User: I have two sequences here, and I want to learn what makes one bind the other better. The target, a DUF493 family protein from Crocinitomicaceae: MDDRFEKLRELLENLNYPSVYMYKFIVKQDPNKVAEIKKCFNESAEITTKPSKNGNYISVSVKEMMLNSEAIIERYKAVGQIDNVITL
The starting design, a nanobody: QVKLEESGGGLVQAGGSLRLSCAASGRGFSRYAIGWFRQTPGKERELVAAISANGGIIHYADSVKGRFTISRDNAKSTVYLQMNSLKPEDTAVYYCAAFSSDTNDEYWGPGTQVTVSS
How does the starting design sit on the target?

Advisor: Residues are numbered sequentially along each chain. Everything here is computed, not measured: a structure prediction model's interface score was used to infer what each sequence change does. In the modelled complex, the nanobody's CDR3 does much of the work. Its Phe99 lies against the target's Ile26, Tyr57 and Ile86, Asn104 hydrogen-bonds to the backbone of target Lys50 and Pro51, and Glu106 hydrogen-bonds to target Ser52. CDR2 covers a target helix, with Ile57 against Leu8, while framework Glu44 forms a salt bridge with target Lys28. This design is the first reference.

User: Take a mutant with Ala53→Val and Gly56→Lys in CDR2, plus Phe99→Tyr in CDR3. How does it fare?

Advisor: It is far less likely to bind, by the model, so the reference stays. The model no longer settles on a trustworthy placement. Ala53 and Gly56 made only slight contact with the target, whereas Phe99 filled a greasy spot formed by Ile26, Tyr57 and Ile86. Tyr's added polar hydroxyl may suit that spot poorly, but three swaps came together, so none can be singled out.

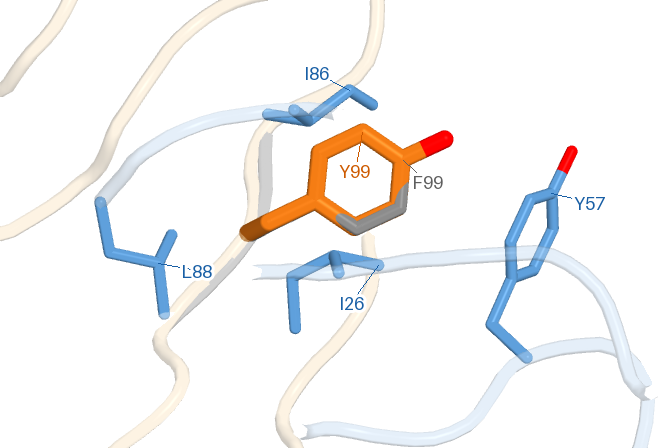
Phe99→Tyr near target residues Ile26, Tyr57, Ile86 and Leu88, with the old side chain in gray, the new one in orange and the target in blue. These views use one predicted model apiece and draw its polar contacts as dashes; the discussion ignores those that don't recur across predictions.

User: Next, Ala50→Val in CDR2 with Asp105→Trp in CDR3?

Advisor: This mutant is predicted to bind much more weakly, and the reference is unchanged. Ala50 sits close to target Ile86 with little contact, and Asp105 rests on target Lys53; with both replaced, the predicted pose falls apart. Trp gives up a negative charge beside a lysine, which may hurt, though the pair doesn't show which swap matters.

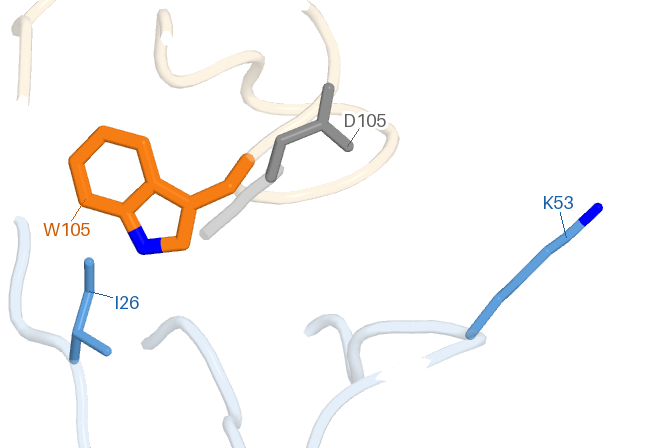
Asp105→Trp beside target residues Ile26 and Lys53.

User: What about Ile34→Met in CDR1, Gly55→Pro in CDR2 and Ser101→Asp in CDR3?

Advisor: By the model, this one is more likely to bind. All three swaps carry forward into a new reference. Ser101 had hydrogen-bonded to target Lys24; Asp101 forms a salt bridge with it, a sensible match of opposite charges. Pro55 now lies against Leu8 and Leu11, where Gly55 had only grazed Lys7. In exchange, neighbouring Asn54 loses its backbone hydrogen bond to Lys7 and its contact with Leu11. Residue 34 has no steady target contact either way, and the gain can't be divided among the three.

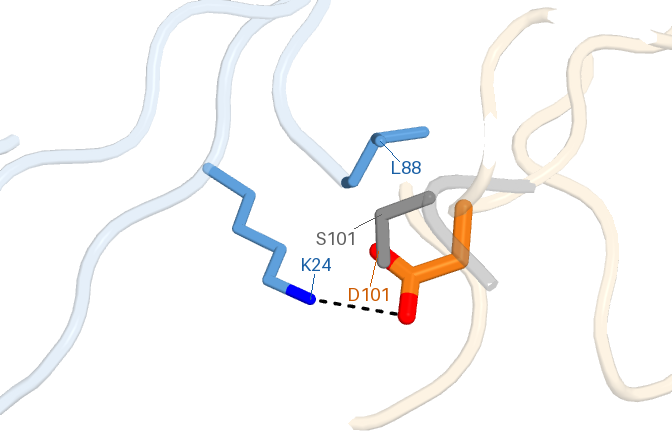
Ser101→Asp near target residues Lys24 and Leu88.

User: Now Ser52→Thr and Ile58→Pro, both in CDR2?

Advisor: Predicted binding tightens again, and both swaps join the reference. Thr52 keeps Ser52's contact with target Thr87. The larger change is at 58: Ile58 barely met Arg4, while Pro58 rests on it and hydrogen-bonds to it through its backbone. Ile57 also shifts, gaining Arg4 and Phe5 and losing Tyr76. Proline's rigidity may help hold this stretch in place, but the two swaps weren't separated.

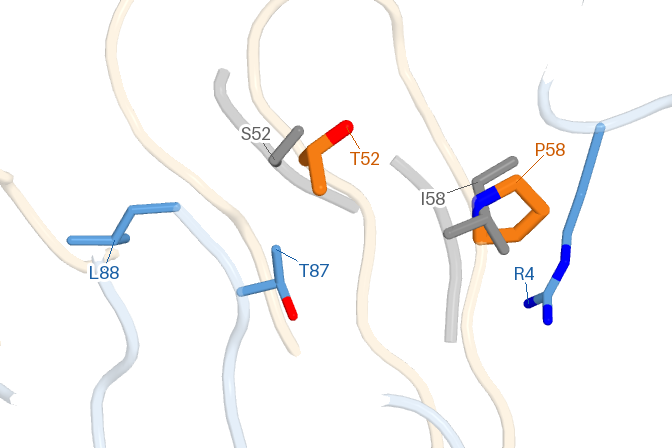
Ser52→Thr and Ile58→Pro near target residues Arg4, Thr87 and Leu88.

User: With that reference, try Ile57→Leu in CDR2 and Asp105→Trp in CDR3.

Advisor: The mutant is much less likely to bind, by the model, and neither swap is kept. Ile57 had been nestled among Arg4, Phe5 and Leu8, and Asp105 lay on Lys53; no reliable pose survives. Leu is as greasy as Ile but differently branched, so the fit against the helix may suffer. That remains a guess, since Trp105 arrived at the same time.

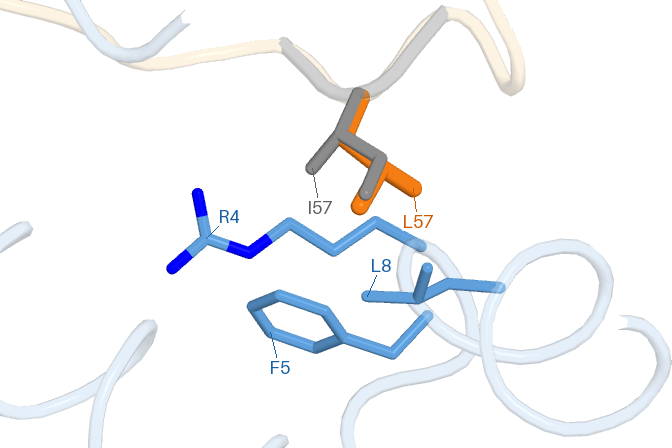
Ile57→Leu near target residues Arg4, Phe5 and Leu8.

User: And Thr52→Val in CDR2, with Phe99→Leu and Ser100→Thr in CDR3?

Advisor: A large predicted loss, so the reference holds. Before the swaps, Thr52 touched Thr87, Ser100 only brushed Leu88, and Phe99 had its full set of partners in Ile26, Tyr57 and Ile86. Afterwards the model has no placement it trusts. Leu keeps the greasiness of Phe but drops the aromatic ring, a possible cause that this trio can't confirm.

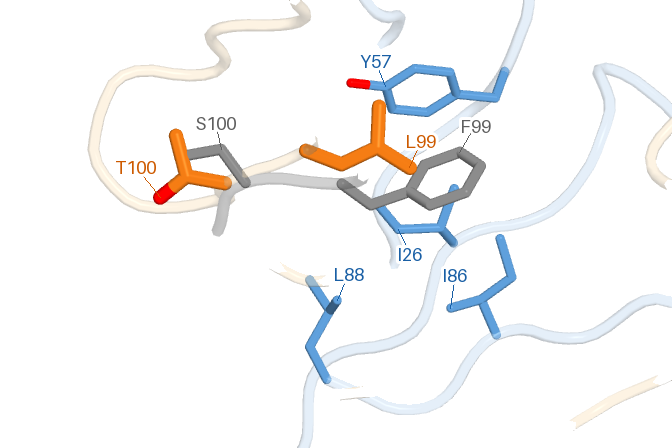
Phe99→Leu and Ser100→Thr near target residues Ile26, Tyr57, Ile86 and Leu88.

User: Pro55→Phe in CDR2, on its own?

Advisor: Predicted binding is essentially unchanged, and the reference keeps Pro55. Phe55 covers the same Lys7, Leu8 and Leu11 as Pro55 did, so either nonpolar side chain seems to serve here. Elsewhere, Asn104 loses its hydrogen bond to target Ser59, with no clear cost.

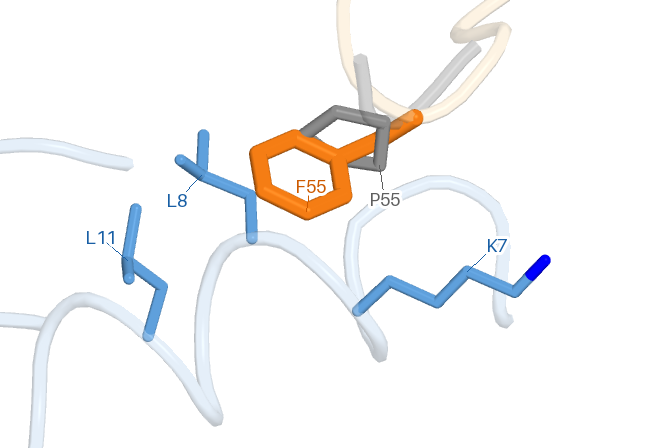
Pro55→Phe against target residues Lys7, Leu8 and Leu11.

User: How about Asn54→Arg and Ile57→Phe in CDR2, with Asn104→Asp in CDR3?

Advisor: It is predicted to bind far more weakly, and nothing carries forward. Asn54 had no steady partner, but Ile57 held the helix at Arg4, Phe5 and Leu8, and Asn104 was bonded to Lys50, Pro51, Lys53 and Ser59. The confident pose is gone. Phe is bulkier than Ile and may not fit the same space, though any of the three swaps could be responsible.

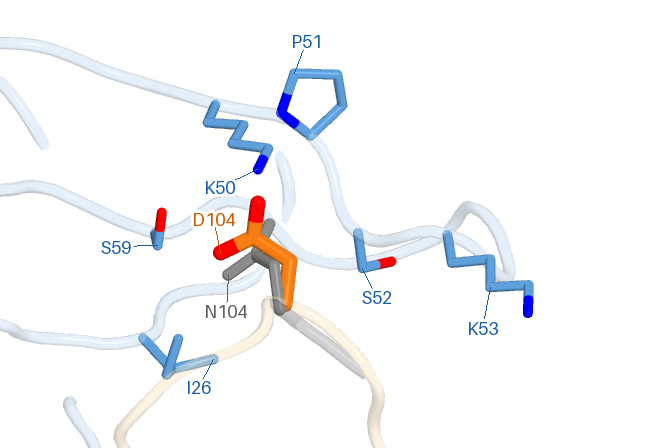
Asn104→Asp near target residues Ile26, Lys50, Pro51, Ser52, Lys53 and Ser59.

User: Consider Ala33→Gly in CDR1 with Phe99→Gly and Asp101→Glu in CDR3.

Advisor: The model makes this mutant far less likely to bind, leaving the reference as it was. Gly99 has no side chain to offer Ile26, Tyr57 and Ile86, which plausibly contributes to the lost pose. Ala33 made only light contact around Ile86 to Leu88. Asp101 had a backbone hydrogen bond to Lys24 and lay on Leu88; the separate effect of Glu there is unknown.

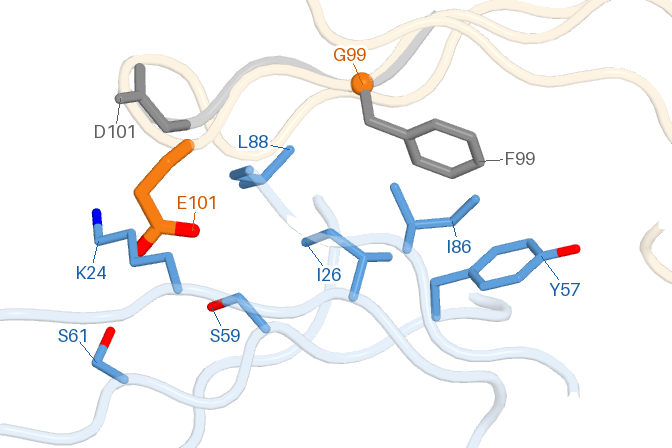
Phe99→Gly and Asp101→Glu near target residues including Lys24, Ile26, Tyr57, Ile86 and Leu88.

User: Then Ala50→Val in CDR2, with Asp101→Trp and Glu106→Met in CDR3?

Advisor: Much weaker binding is predicted, and all three swaps are dropped. Glu106 had hydrogen-bonded to target Ser52 and lain against Asn54 and Tyr57. Met's side chain can't replace that charged, hydrogen-bonding group, a likely handicap. Trp101 also removes the negative charge near Lys24, and Val50 adds bulk close to Ile86, so the blame stays shared.

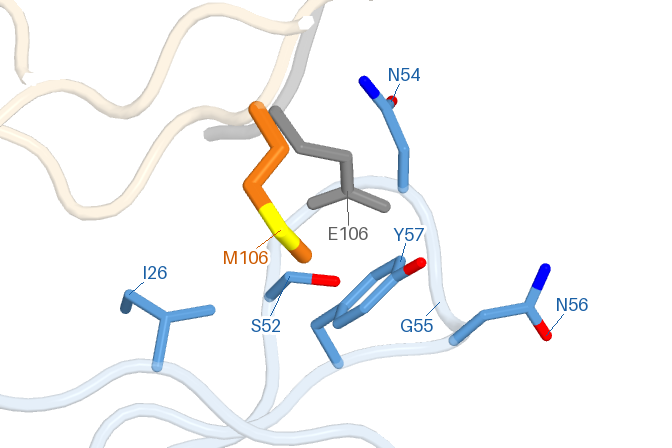
Glu106→Met near target residues including Ser52, Asn54, Asn56 and Tyr57.

User: What does Phe99→Tyr in CDR3 do alone?

Advisor: Alone, it is still predicted to weaken binding greatly, so Phe99 stays. The model loses its confident pose with this one change, a hydroxyl added to a ring that lay against Ile26, Tyr57 and Ile86. The likely reading is that this mostly nonpolar spot has no good place for the extra polar group.

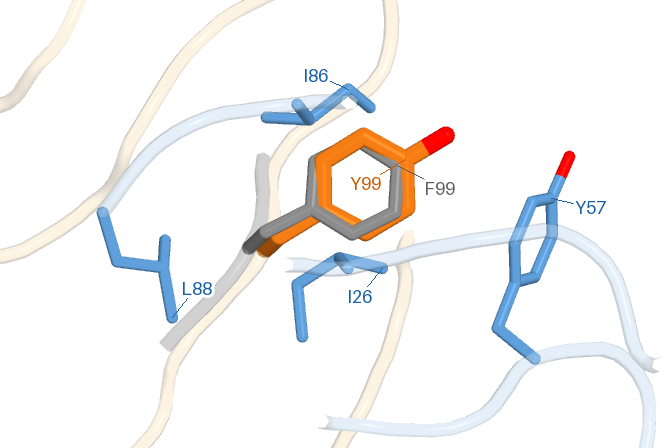
Phe99→Tyr near target residues Ile26, Tyr57, Ile86 and Leu88.

User: And Asn104→Val with Asp105→Trp, both in CDR3?

Advisor: This mutant is predicted to bind more weakly, though here the pose survives. The reference stays. Val104 keeps the backbone pairing with Lys53 but loses the side-chain hydrogen bonds to the backbone of Lys50 and Pro51 and to Ser59, as expected of a nonpolar side chain. Trp105 still lies on Lys53, as Asp105 did. So Trp105 doesn't always cost the pose, even if it may add to the loss.

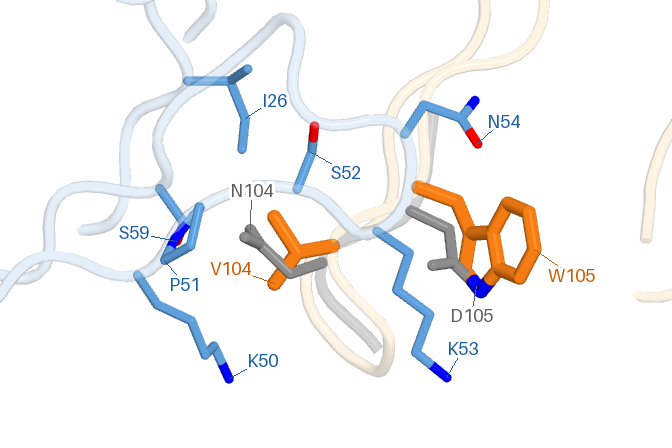
Asn104→Val and Asp105→Trp near target residues including Lys50, Pro51, Ser52, Lys53 and Ser59.

User: Ala50→Arg and Ile57→Leu in CDR2, with Asp101→Ser in CDR3?

Advisor: Far less likely to bind, by the model, and the reference is untouched. Ser101 merely restores the starting residue, which once supported a confident pose, so suspicion leans towards the other two. Arg50 puts a long, charged side chain near Ile86, and Leu57 replaces the Ile that touched Arg4, Phe5 and Leu8. Which one matters more is unresolved.

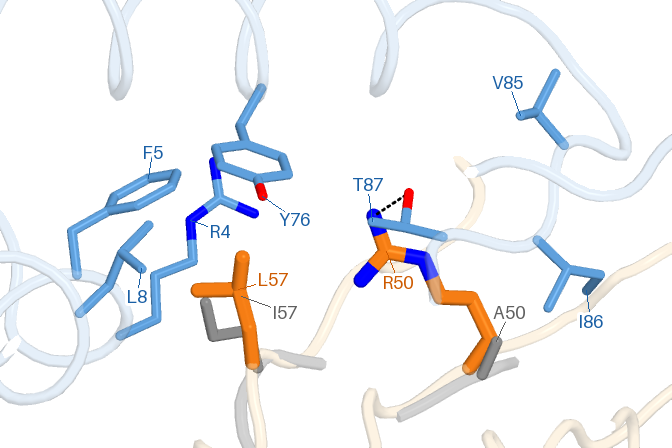
Ala50→Arg and Ile57→Leu near target residues including Arg4, Phe5, Leu8, Ile86 and Thr87.

User: Phe99→Leu in CDR3, by itself?

Advisor: The single swap is predicted to weaken binding severely, and Phe99 remains. No dependable pose is left. Leu is nonpolar too, so greasiness alone seems insufficient against Ile26, Tyr57 and Ile86; the flat aromatic ring probably matters.

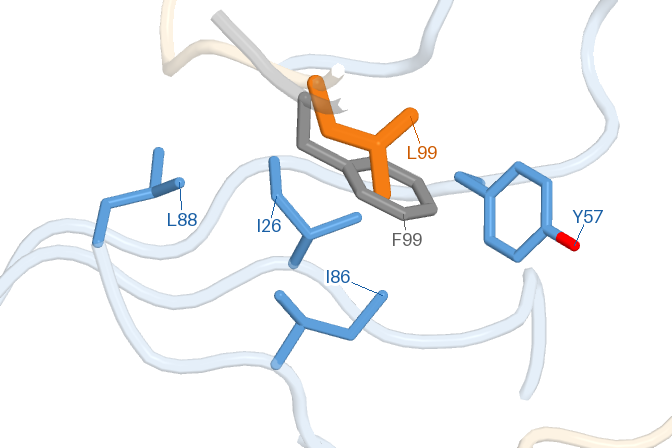
Phe99→Leu near target residues Ile26, Tyr57, Ile86 and Leu88.

User: His59→Tyr in CDR2, also alone?

Advisor: Tighter binding is predicted, and Tyr59 enters the reference. His59 had hydrogen-bonded to the backbone of target Gly80 and rested on it. Tyr59 gives up that bond but spreads over Arg4, Gly80 and Thr87, so its larger aromatic surface probably repays the loss. Asn104's hydrogen bond to target Ser59 also disappears.

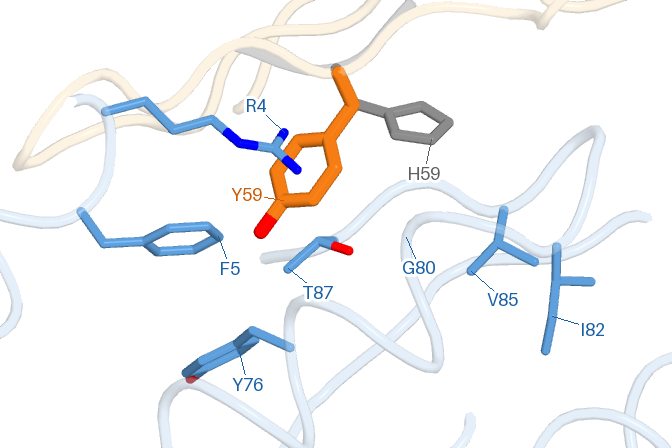
His59→Tyr near target residues including Arg4, Gly80 and Thr87.

User: Against that reference, Asn104→Asp and Glu106→Asp in CDR3?

Advisor: The model predicts far weaker binding and finds no convincing pose, so both swaps are left out. Asn104 had rested on Lys50 and Ser52 and paired with Lys53 through its backbone; Glu106 had hydrogen-bonded to Ser52 and Asn54 and touched Tyr57. Asp106 keeps the charge but is shorter, so it may not reach those partners. Asp104's share is unclear.

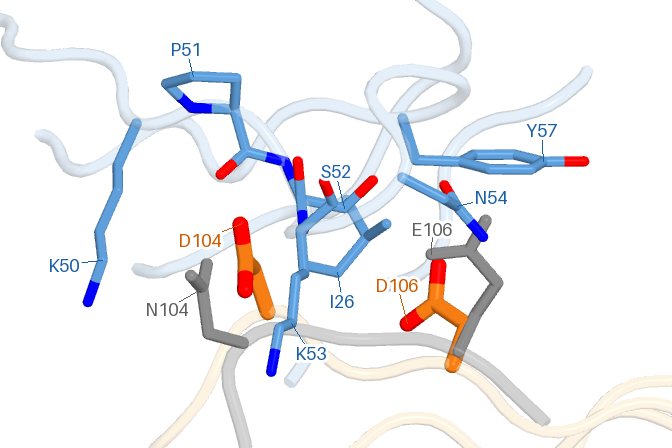
Asn104→Asp and Glu106→Asp near target residues including Lys50, Ser52, Lys53, Asn54 and Tyr57.

User: Pro58→Leu in CDR2 with Glu106→Lys in CDR3?

Advisor: Again, binding is predicted to be much weaker, and the reference stands. Pro58 had lain on Arg4 and hydrogen-bonded to it through its backbone, while Glu106 held Ser52 and Asn54. Lys106 reverses the charge near a lysine-bearing stretch of the target, a plausible problem, but Leu58 may share the blame.

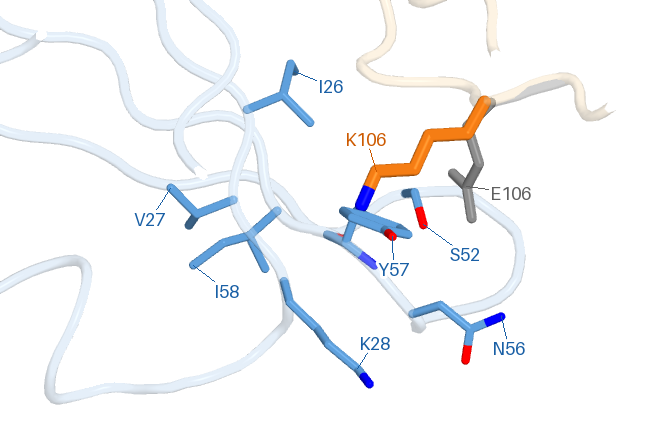
Glu106→Lys near target residues including Lys28, Ser52, Asn56 and Tyr57.

User: Which design comes out best, and what does this target want from a binder?

Advisor: The best is the reference carrying Ile34→Met, Ser52→Thr, Gly55→Pro, Ile58→Pro, His59→Tyr and Ser101→Asp, predicted to bind much more tightly than the start: QVKLEESGGGLVQAGGSLRLSCAASGRGFSRYAMGWFRQTPGKERELVAAITANPGIPYYADSVKGRFTISRDNAKSTVYLQMNSLKPEDTAVYYCAAFSDDTNDEYWGPGTQVTVSS

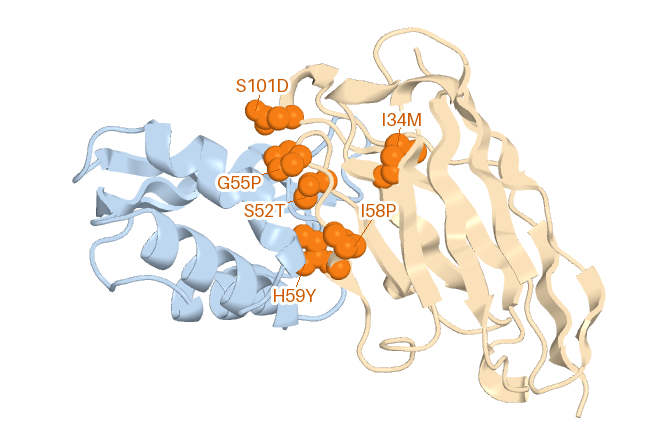
The whole final complex, with the target in pale blue, the nanobody in pale orange and the side chains that differ from the start as orange spheres.

The clearest lesson is at binder position 99. The predictions favor Phe against target Ile26, Tyr57 and Ile86; Tyr and Leu each fail alone, and Gly fails in company. On the CDR2 side, they favor a nonpolar residue at 55, where Pro and Phe score alike over Leu8 and Leu11, and Tyr at 59 over Arg4, Gly80 and Thr87. Pro58 and Asp101 arrived in improved mutants, the latter offering a negative charge to Lys24, but neither was tested alone.

Other advice is more tentative. Keeping Ile57, Asn104 and Glu106 looks prudent, since every mutant that changed any of them is predicted to be worse, always alongside other swaps. The same caution covers adding bulk at Ala50 or replacing Asp105 with Trp. Overall, the predictions favor an aromatic anchor in CDR3, nonpolar cover over the helix, and polar or acidic groups facing the lysine-bearing strand and loop. Whether any of these designs truly binds remains unknown.